Engineer: The target is an archaeal ribosomal L7Ae/L30e/S12e/Gadd45 family protein. The site mixes acidic side chains with arginines, hydrophobic patches and exposed backbone. How does an antibody Fv complement all that?

Target: MPKNQIDSVSGEIKKLLKSKRLIIGTQRTLKGLKEGKLQRVYVSSNCPASVRQDIAHYVRIHPVEIVEMEQPNEDVGVLCKKPFLISVLGLLKEGTA

Starting Fv: VH: EVQLQESGPSLVKPSQTLSLTCSVTGDLVIVYAWSWIRKFPGNKLEYMGYIRVGDITYYHPSLKSRISITRDTSKNQYYLQLNSVTTEDTATYYCARDTGEYWGQGTSVTVSS VL: DIVLTQSPATLSVTPGDSVSLSCRASQSIRSYLHWYQQKSHESPRLLIKYASQSLSGIPSRFSGSGSGTDFTLSINSVETEDFGMYFCQQRYSEPKTFGGGTKLEIK

This is the structural model for those sequences.
């Protein structure tokens, strides 16, 4: 269903899916954010409020750019070619081990 | 609370460059995506573009040759530059957080010789 | 570009009436539609996001419905502060586009 959706963020995610730098899922992304390892965080349009609050908390401590996706978590799952809902993605800093 | 405020000239002559500043308080410009929207006489709204993480920009195709959106994260500001204006660029210009929840009050710009 | 057609262009009502405003898209945008209110001399105010999602601080008399191409903003029991312009915006595909607006005015 995101087919024919023209959106620069979804195009970015498609390219990043091949990299080892894209973290999928809320818990893994929050862990990376807490540890200061992330360059960006992507949130679905229907990301739960509690998760958004957690992200905002850590971003205030270590400013990390937040990409607010137009897609709900169902469509983010489809975009990432996963059979489950995805509310949050994280992009690791280059060179992070 | 988040507040946005546009500033810049209210009158610009044709062929000149329109330059506007959006000053943001209560949010960090480095963190979110920030857009410019304009409202023409007759109540037509046009989404002009945004700037986001990594200084990545999007521009409406009709404006792509003339528009530039930039930011200065140390000043917590972002900017609109529209080159080669004509009277058809007369509008109220708004800055906004791209998700739509926070808008500036708008600034009226007239392009007239 | 995805065209949004709003109807009616003007809706004249008495405070207390319940109303429905229509937004129709030129192709499916699923539920990627926002509704805004803009009163005279004010900036747009987001009322409903993604067709039907409510926002904190927006009166419950505002609700949105629809998906695909046909969308409705409903206002139950219009209040005097509700008069002004209403715009829909699609966020499905770039460029994001707005409808032409519906003016809600006092009868």
């Amino acid at each position: 269903m995101p087919k024919n959706q023209i959106d620069s963020v979804s195009g970015e995610i498609k390219k990043l899916l091949k990299s080892k730098r894209l973290i999928i899922g809320t818990q893994r992304t929050l862990k990376g954010l807490k540890e200061g390892k992330l360059q960006r965080v992507y949130v679905s349009s229907n990301c739960p409020a509690s998760v958004r609050q957690d992200i905002a908390h850590y971003v205030r401590i270590h400013p990390v750019e937040i990409v607010e996706m137009e897609q709900p978590n169902e469509d983010v799952g489809v975009l990432c070619k996963k059979p489950f809902l995805i509310s949050v993605l994280g992009l690791l800093k280059e060179g992070t081990a | 609370e988040v507040q946005l405020q546009e500033s810049g000239p209210s009158l610009v002559k044709p062929s000149q460059t329109l330059s506007l500043t959006c000053s943001v308080t209560g949010d960090l410009v480095i963190v979110y995506a920030w857009s410019w929207i304009r409202k023409f006489p007759g109540n037509k709204l046009e989404y002009m573009g945004y700037i986001r993480v990594g200084d990545i920009t999007y521009y409406h195709p009709s404006l792509k040759s003339r528009i530039s959106i930039t930011r200065d994260t140390s000043k917590n500001q972002y900017y609109l530059q529209l080159n080669s204006v004509t009277t058809e660029d007369t509008a109220t210009y708004y800055c906004a957080r791209d998700t739509g929840e926070y808008w500036g009050q708008g600034t009226s710009v007239t392009v007239s010789s | 570009d995805i065209v949004l057609t709003q109807s009616p262009a003007t809706l004249s009502v008495t405070p207390g009436d319940s109303v429905s405003l229509s937004c129709r898209a030129s192709q499916s945008i699923r539920s990627y539609l926002h509704w805004y209110q803009q009163k005279s001399h004010e900036s747009p105010r987001l009322l409903i996001k993604y067709a039907s999602q409510s926002l904190s601080g927006i009166p419950s008399r505002f609700s949105g419905s629809g998906s695909g191409t046909d969308f409705t903003l409903s206002i139950n029991s219009v209040e005097t502060e509700d008069f002004g312009m209403y715009f829909c915006q699609q966020r499905y595909s770039e460029p994001k586009t707005f409808g032409g607006g519906t003016k809600l005015e006092i009868k």

Analyst: It has to match charge and shape together. Residues are numbered sequentially along each chain. All structures and outcomes here are computed, with no affinity measured.

Engineer: What happens with heavy-chain G54L/R97Y and light-chain Y92D?

Analyst: That design is predicted to bind far worse and has no reliable placement. Originally, heavy-chain G54 grazes target E65, heavy-chain R97 forms a salt bridge with target E68, and light-chain Y92 hydrogen-bonds to the target's K3 and Q5 backbone. Losing the charge pair or the aromatic ring could hurt, but the effects are inseparable.

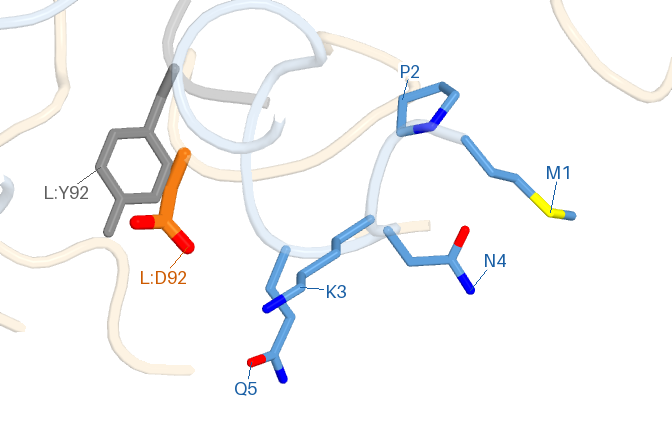
Light-chain Y92D is shown near target K3 and Q5, with the old side chain gray, the new one orange and target residues blue. Each close-up shows one of several predicted models, with close polar atoms joined by dashes; only those that persist from model to model count as bonds in the text.

Engineer: And heavy-chain G54A, in CDR-H2?

Analyst: Predicted binding is better, making this the best design so far. The alanine brushes target R40 instead of E65, and light-chain E94 gains a hydrogen bond to target S8. Such light contact hardly explains the gain, though a methyl group may steady the loop.

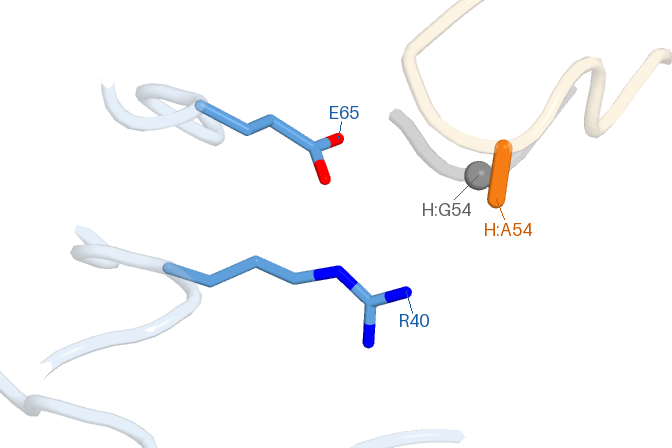
Heavy-chain G54A is shown with target R40 and E65.

Engineer: With that alanine kept, what does light-chain Y92L do?

Analyst: It is predicted to bind worse. The CDR-L3 tyrosine lies against target P2 and Q5 and hydrogen-bonds to the backbone, while leucine only skims Q5, I6 and D7. Neighboring light-chain S93 loses its backbone partners too, suggesting that tyrosine helps hold the target's N-terminal segment.

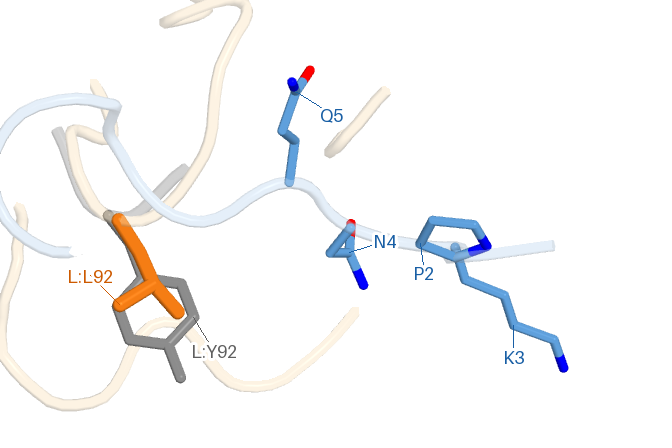
Light-chain Y92L is shown beside target P2 through Q5.

Engineer: How about light-chain R91K/Y92F/S93G?

Analyst: The prediction is far worse binding. Lysine keeps arginine's salt bridge with target E70, and phenylalanine still meets target Q5. However, the hydrogen bonds from positions 92 and 93 to the target backbone vanish, and light-chain Y50 leaves target E70. Removing the hydroxyls may contribute, but no single mutation can be blamed.

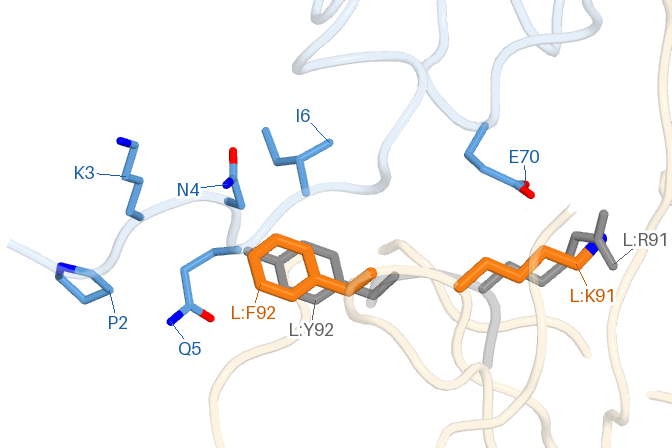
Light-chain Y92F and R91K are shown with target P2 through I6 and E70.

Engineer: What about heavy-chain G26D/L28Y/Y32L, in CDR-H1?

Analyst: This is predicted to bind far worse than the G54A design. Heavy-chain G26 and L28 lightly touch target R60, whereas their replacements find no stable partner. Leucine at 32 retains tyrosine's contact with target I66 but loses E68. Thinner coverage of that strand is one possible cause.

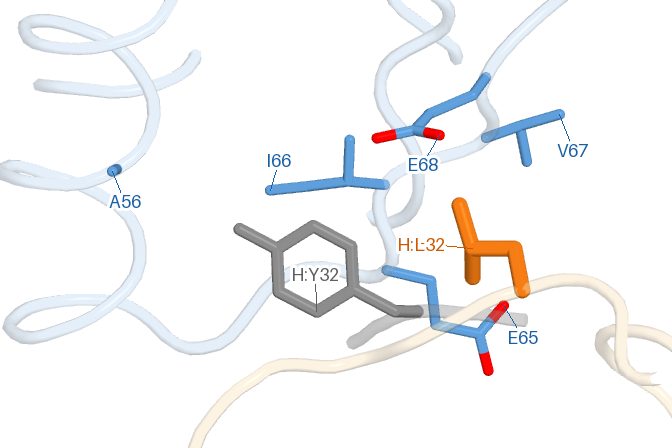
Heavy-chain Y32L is shown with target A56 and E65 through E68.

Engineer: And light-chain R91K alone?

Analyst: Binding is predicted to be far worse, with no dependable pose. Arginine rests against target E70 and pairs with its charge. Lysine is also positive, so I infer that arginine's reach or its flat, hydrogen-bonding guanidinium group matters.

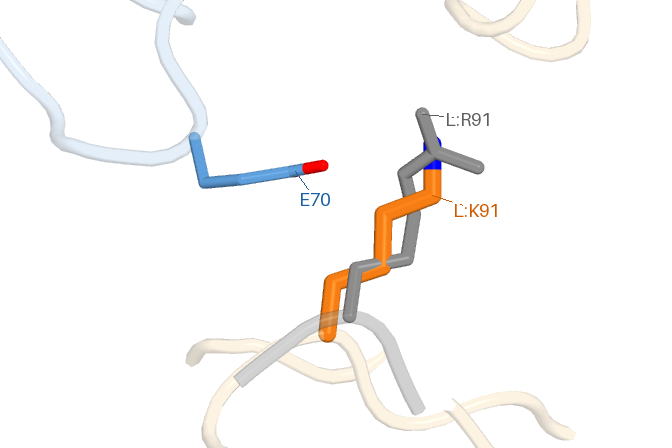
Light-chain R91K is shown with target E70.

Engineer: What does light-chain S93E give?

Analyst: It gives a design predicted to bind worse. Serine hydrogen-bonds to the backbone of target N4 and I6, while glutamate makes only glancing contact with K3 and I6. Light-chain Y92 and E94 also lose hydrogen bonds. A long, charged side chain probably fits poorly so close to the backbone.

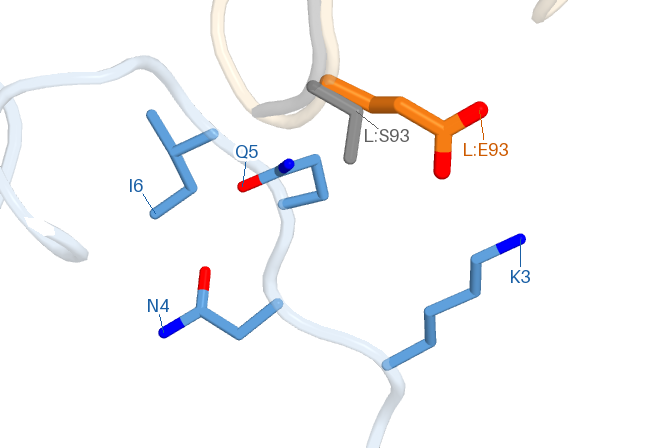
Light-chain S93E is shown with target K3 through I6.

Engineer: Suppose we combine heavy-chain R52H with light-chain Y32R/Y50D?

Analyst: Far worse binding is predicted, and the arrangement becomes uncertain. Heavy-chain R52 ordinarily forms salt bridges with target E12 and E65, which a mostly neutral histidine would struggle to replace. Light-chain Y32 and Y50 hydrogen-bond to target D75 and E70, respectively. Aspartate at 50 might also repel E70, though these causes remain entangled.

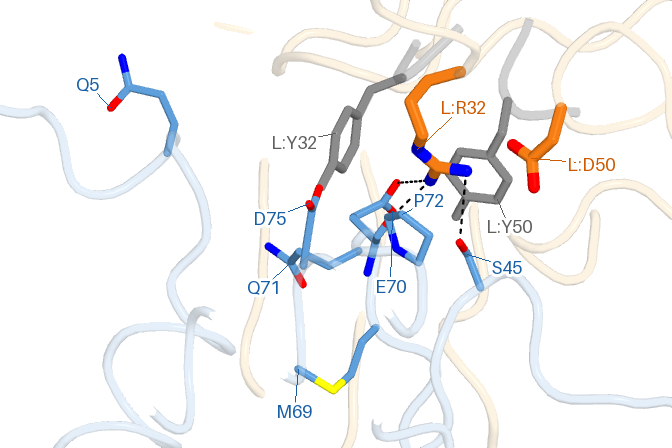
Light-chain Y32R and Y50D are shown with target residues including S45, E70 and D75.

Engineer: How does heavy-chain D27Y/R52N/Y58N fare?

Analyst: It is predicted to bind far worse, in a different pose. Heavy-chain D27 gives up its salt bridge with target R60, and the tyrosine merely grazes target A49. Asparagine at 52 trades the E12 and E65 salt bridges for contacts with target I66 and E68. Position 58 loses its faint contact with target S8. The lost charge pairs may have helped orient the Fv.

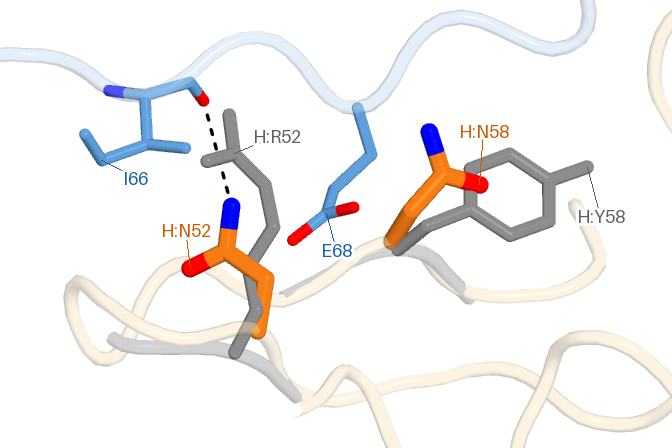
Heavy-chain R52N and Y58N are shown with target I66 and E68, with the old binder laid onto the new pose.

Engineer: What about heavy-chain V53Y/A54K/T99N?

Analyst: This one is predicted to bind far better and becomes the best design so far. Valine at 53 meets only target E65, while tyrosine spreads across E12, R40, E65 and V67 and hydrogen-bonds to E12. Asparagine at 99, in CDR-H3, keeps threonine's contact with target E68 and adds a hydrogen bond. These gains plausibly outweigh placing lysine near the positive target R40 and losing several CDR-L3 hydrogen bonds, but no mutation earns individual credit.

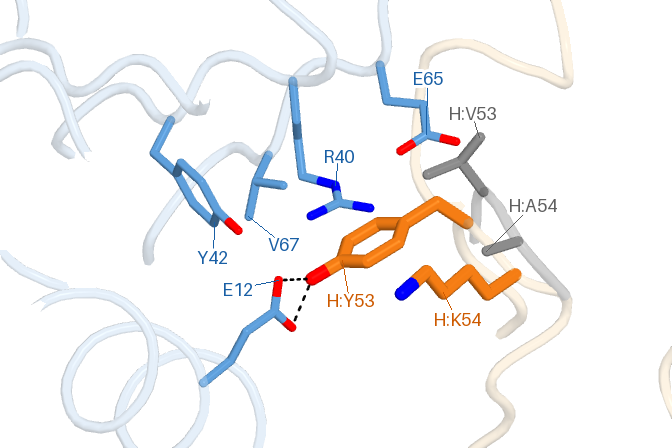
Heavy-chain V53Y and A54K are shown with target E12, R40, Y42, E65 and V67.

Engineer: Building on that, what do heavy-chain G26Q/R97K and light-chain K49H do?

Analyst: Predicted binding is about the same, so they are not kept. Heavy-chain position 26 loses a backbone hydrogen bond to target R60, while lysine at 97 preserves the E68 salt bridge. Light-chain position 49, in the framework, now meets target S45, and neither 49 nor 97 retains its like-charge encounter with target R52. The pose shifts and salt bridges to target E12 and D75 disappear, so gains and losses may cancel.

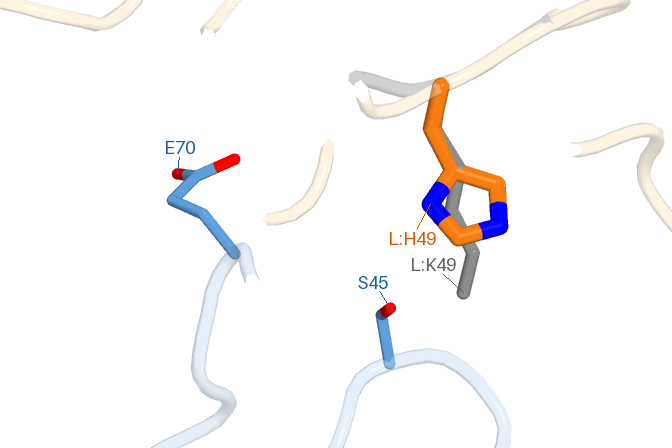
Light-chain K49H is shown with target S45 and E70, with the old binder laid onto the new pose.

Engineer: And light-chain R91N?

Analyst: The design is predicted to bind far worse. Asparagine still touches target E70, but a neutral hydrogen bond replaces the salt bridge, and light-chain Y50 loses its hydrogen bond to that glutamate. Taken with the lysine result, this suggests that the position needs both arginine's charge and its shape.

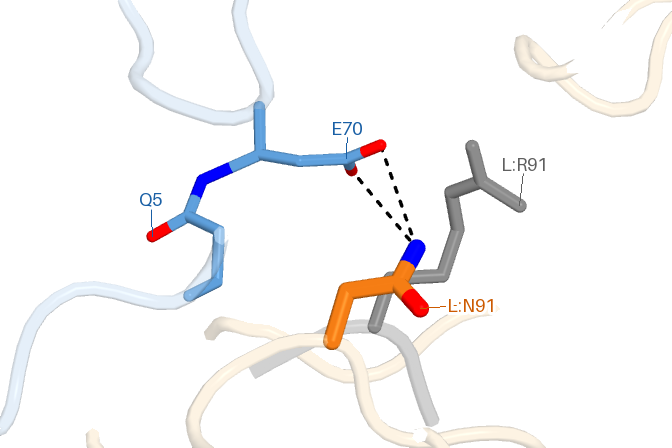
Light-chain R91N is shown with target Q5 and E70.

Engineer: What happens with heavy-chain I30M/D98Q and light-chain Y50V?

Analyst: Better binding is predicted, and this becomes the best design so far. Methionine settles against target P63, which isoleucine only brushes. Glutamine removes a negative charge near target E70. In CDR-L2, valine gives up tyrosine's contacts with target S45 and E70 to rest on P72, while light-chain K49 gains a hydrogen bond to the S45 backbone. Less repulsion and nonpolar contact with the prolines could both help, but their shares are unknown.

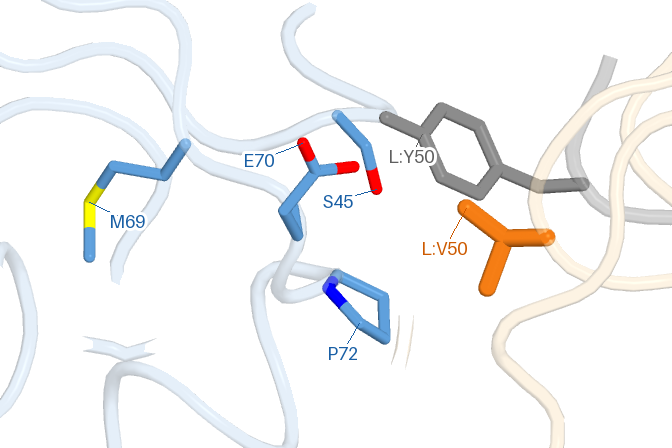
Light-chain Y50V is shown with target S45, M69, E70 and P72.

Engineer: From there, how about heavy-chain R97F with light-chain Y32E/Y92L?

Analyst: That combination is predicted to bind far worse, without a trustworthy pose. Phenylalanine cannot reproduce arginine's salt bridge with target E68. Glutamate replaces a CDR-L1 tyrosine that contacts target E70 and Q71 and hydrogen-bonds to D75, so it probably meets repulsion. Light-chain Y92, now hydrogen-bonded to the target's P2 backbone, is also replaced. Any of these could contribute.

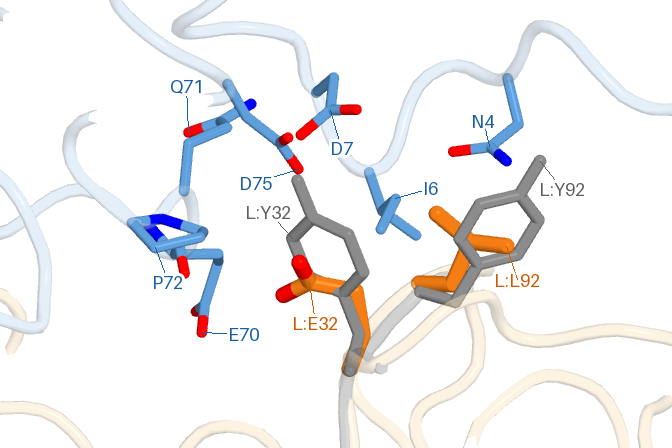
Light-chain Y32E and Y92L are shown with target residues including I6, E70 and D75, with the variant laid onto the earlier design's pose.

Engineer: And heavy-chain V31P?

Analyst: Predicted binding is essentially unchanged, so valine stays. Both residues nestle against target V59 and I66 and keep a backbone hydrogen bond with I66. Proline has no amide hydrogen, so that bond presumably uses its carbonyl. Heavy-chain R52 loses its salt bridge with target E12 at no evident net cost.

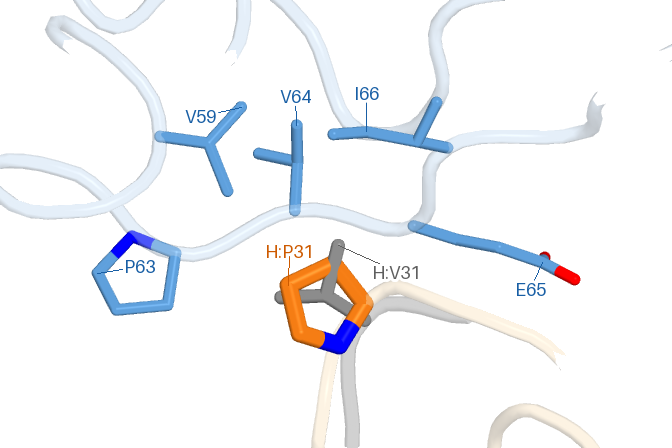
Heavy-chain V31P is shown with target V59 and P63 through I66.

Engineer: Which design is best overall?

Analyst: It carries heavy-chain I30M/V53Y/G54K/D98Q/T99N and light-chain Y50V. It is predicted to bind far better than the start, with a confidently modelled interface.

Final Fv: VH: EVQLQESGPSLVKPSQTLSLTCSVTGDLVMVYAWSWIRKFPGNKLEYMGYIRYKDITYYHPSLKSRISITRDTSKNQYYLQLNSVTTEDTATYYCARQNGEYWGQGTSVTVSS VL: DIVLTQSPATLSVTPGDSVSLSCRASQSIRSYLHWYQQKSHESPRLLIKVASQSLSGIPSRFSGSGSGTDFTLSINSVETEDFGMYFCQQRYSEPKTFGGGTKLEIK

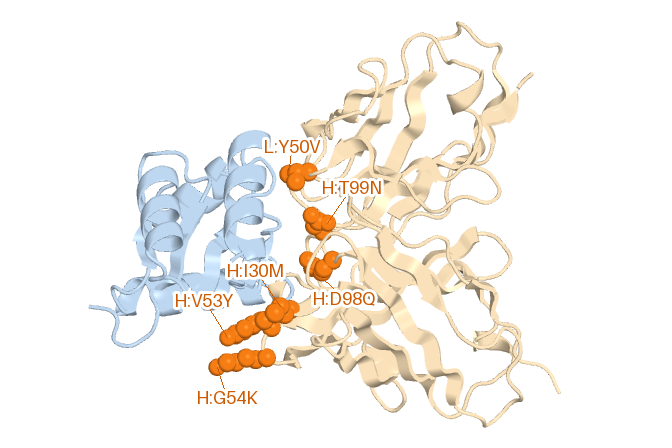
The final complex is shown with the target pale blue, the binder pale orange and side chains that differ from the start as orange spheres.

Engineer: So what does this target want from a binder?

Analyst: The predictions favor positive partners for its glutamates. The clearest case is light-chain R91 at target E70. Heavy-chain R52 pairs with target E12 and E65, and heavy-chain R97 with E68, where lysine can also form the bridge. Heavy-chain D27 answers target R60, while light-chain R30 and Y32 engage target D75.

Compact nonpolar side chains suit heavy-chain position 31, against target V59 and I66, with heavy-chain Y32 covering I66 and E68. Heavy-chain M30, Y53, Q98 and N99 and light-chain V50 are favored as parts of combinations, and Y53 retains only its target E65 contact in the final model. Light-chain Y92 and S93 are preferred beside the target's N-terminus, although their hydrogen bonds vary between designs.

The predictions argue against lysine or asparagine at light-chain 91, leucine at 92 and glutamate at 93. Less directly, they discourage removing the heavy-chain salt bridges or placing acidic side chains near target E70 and D75.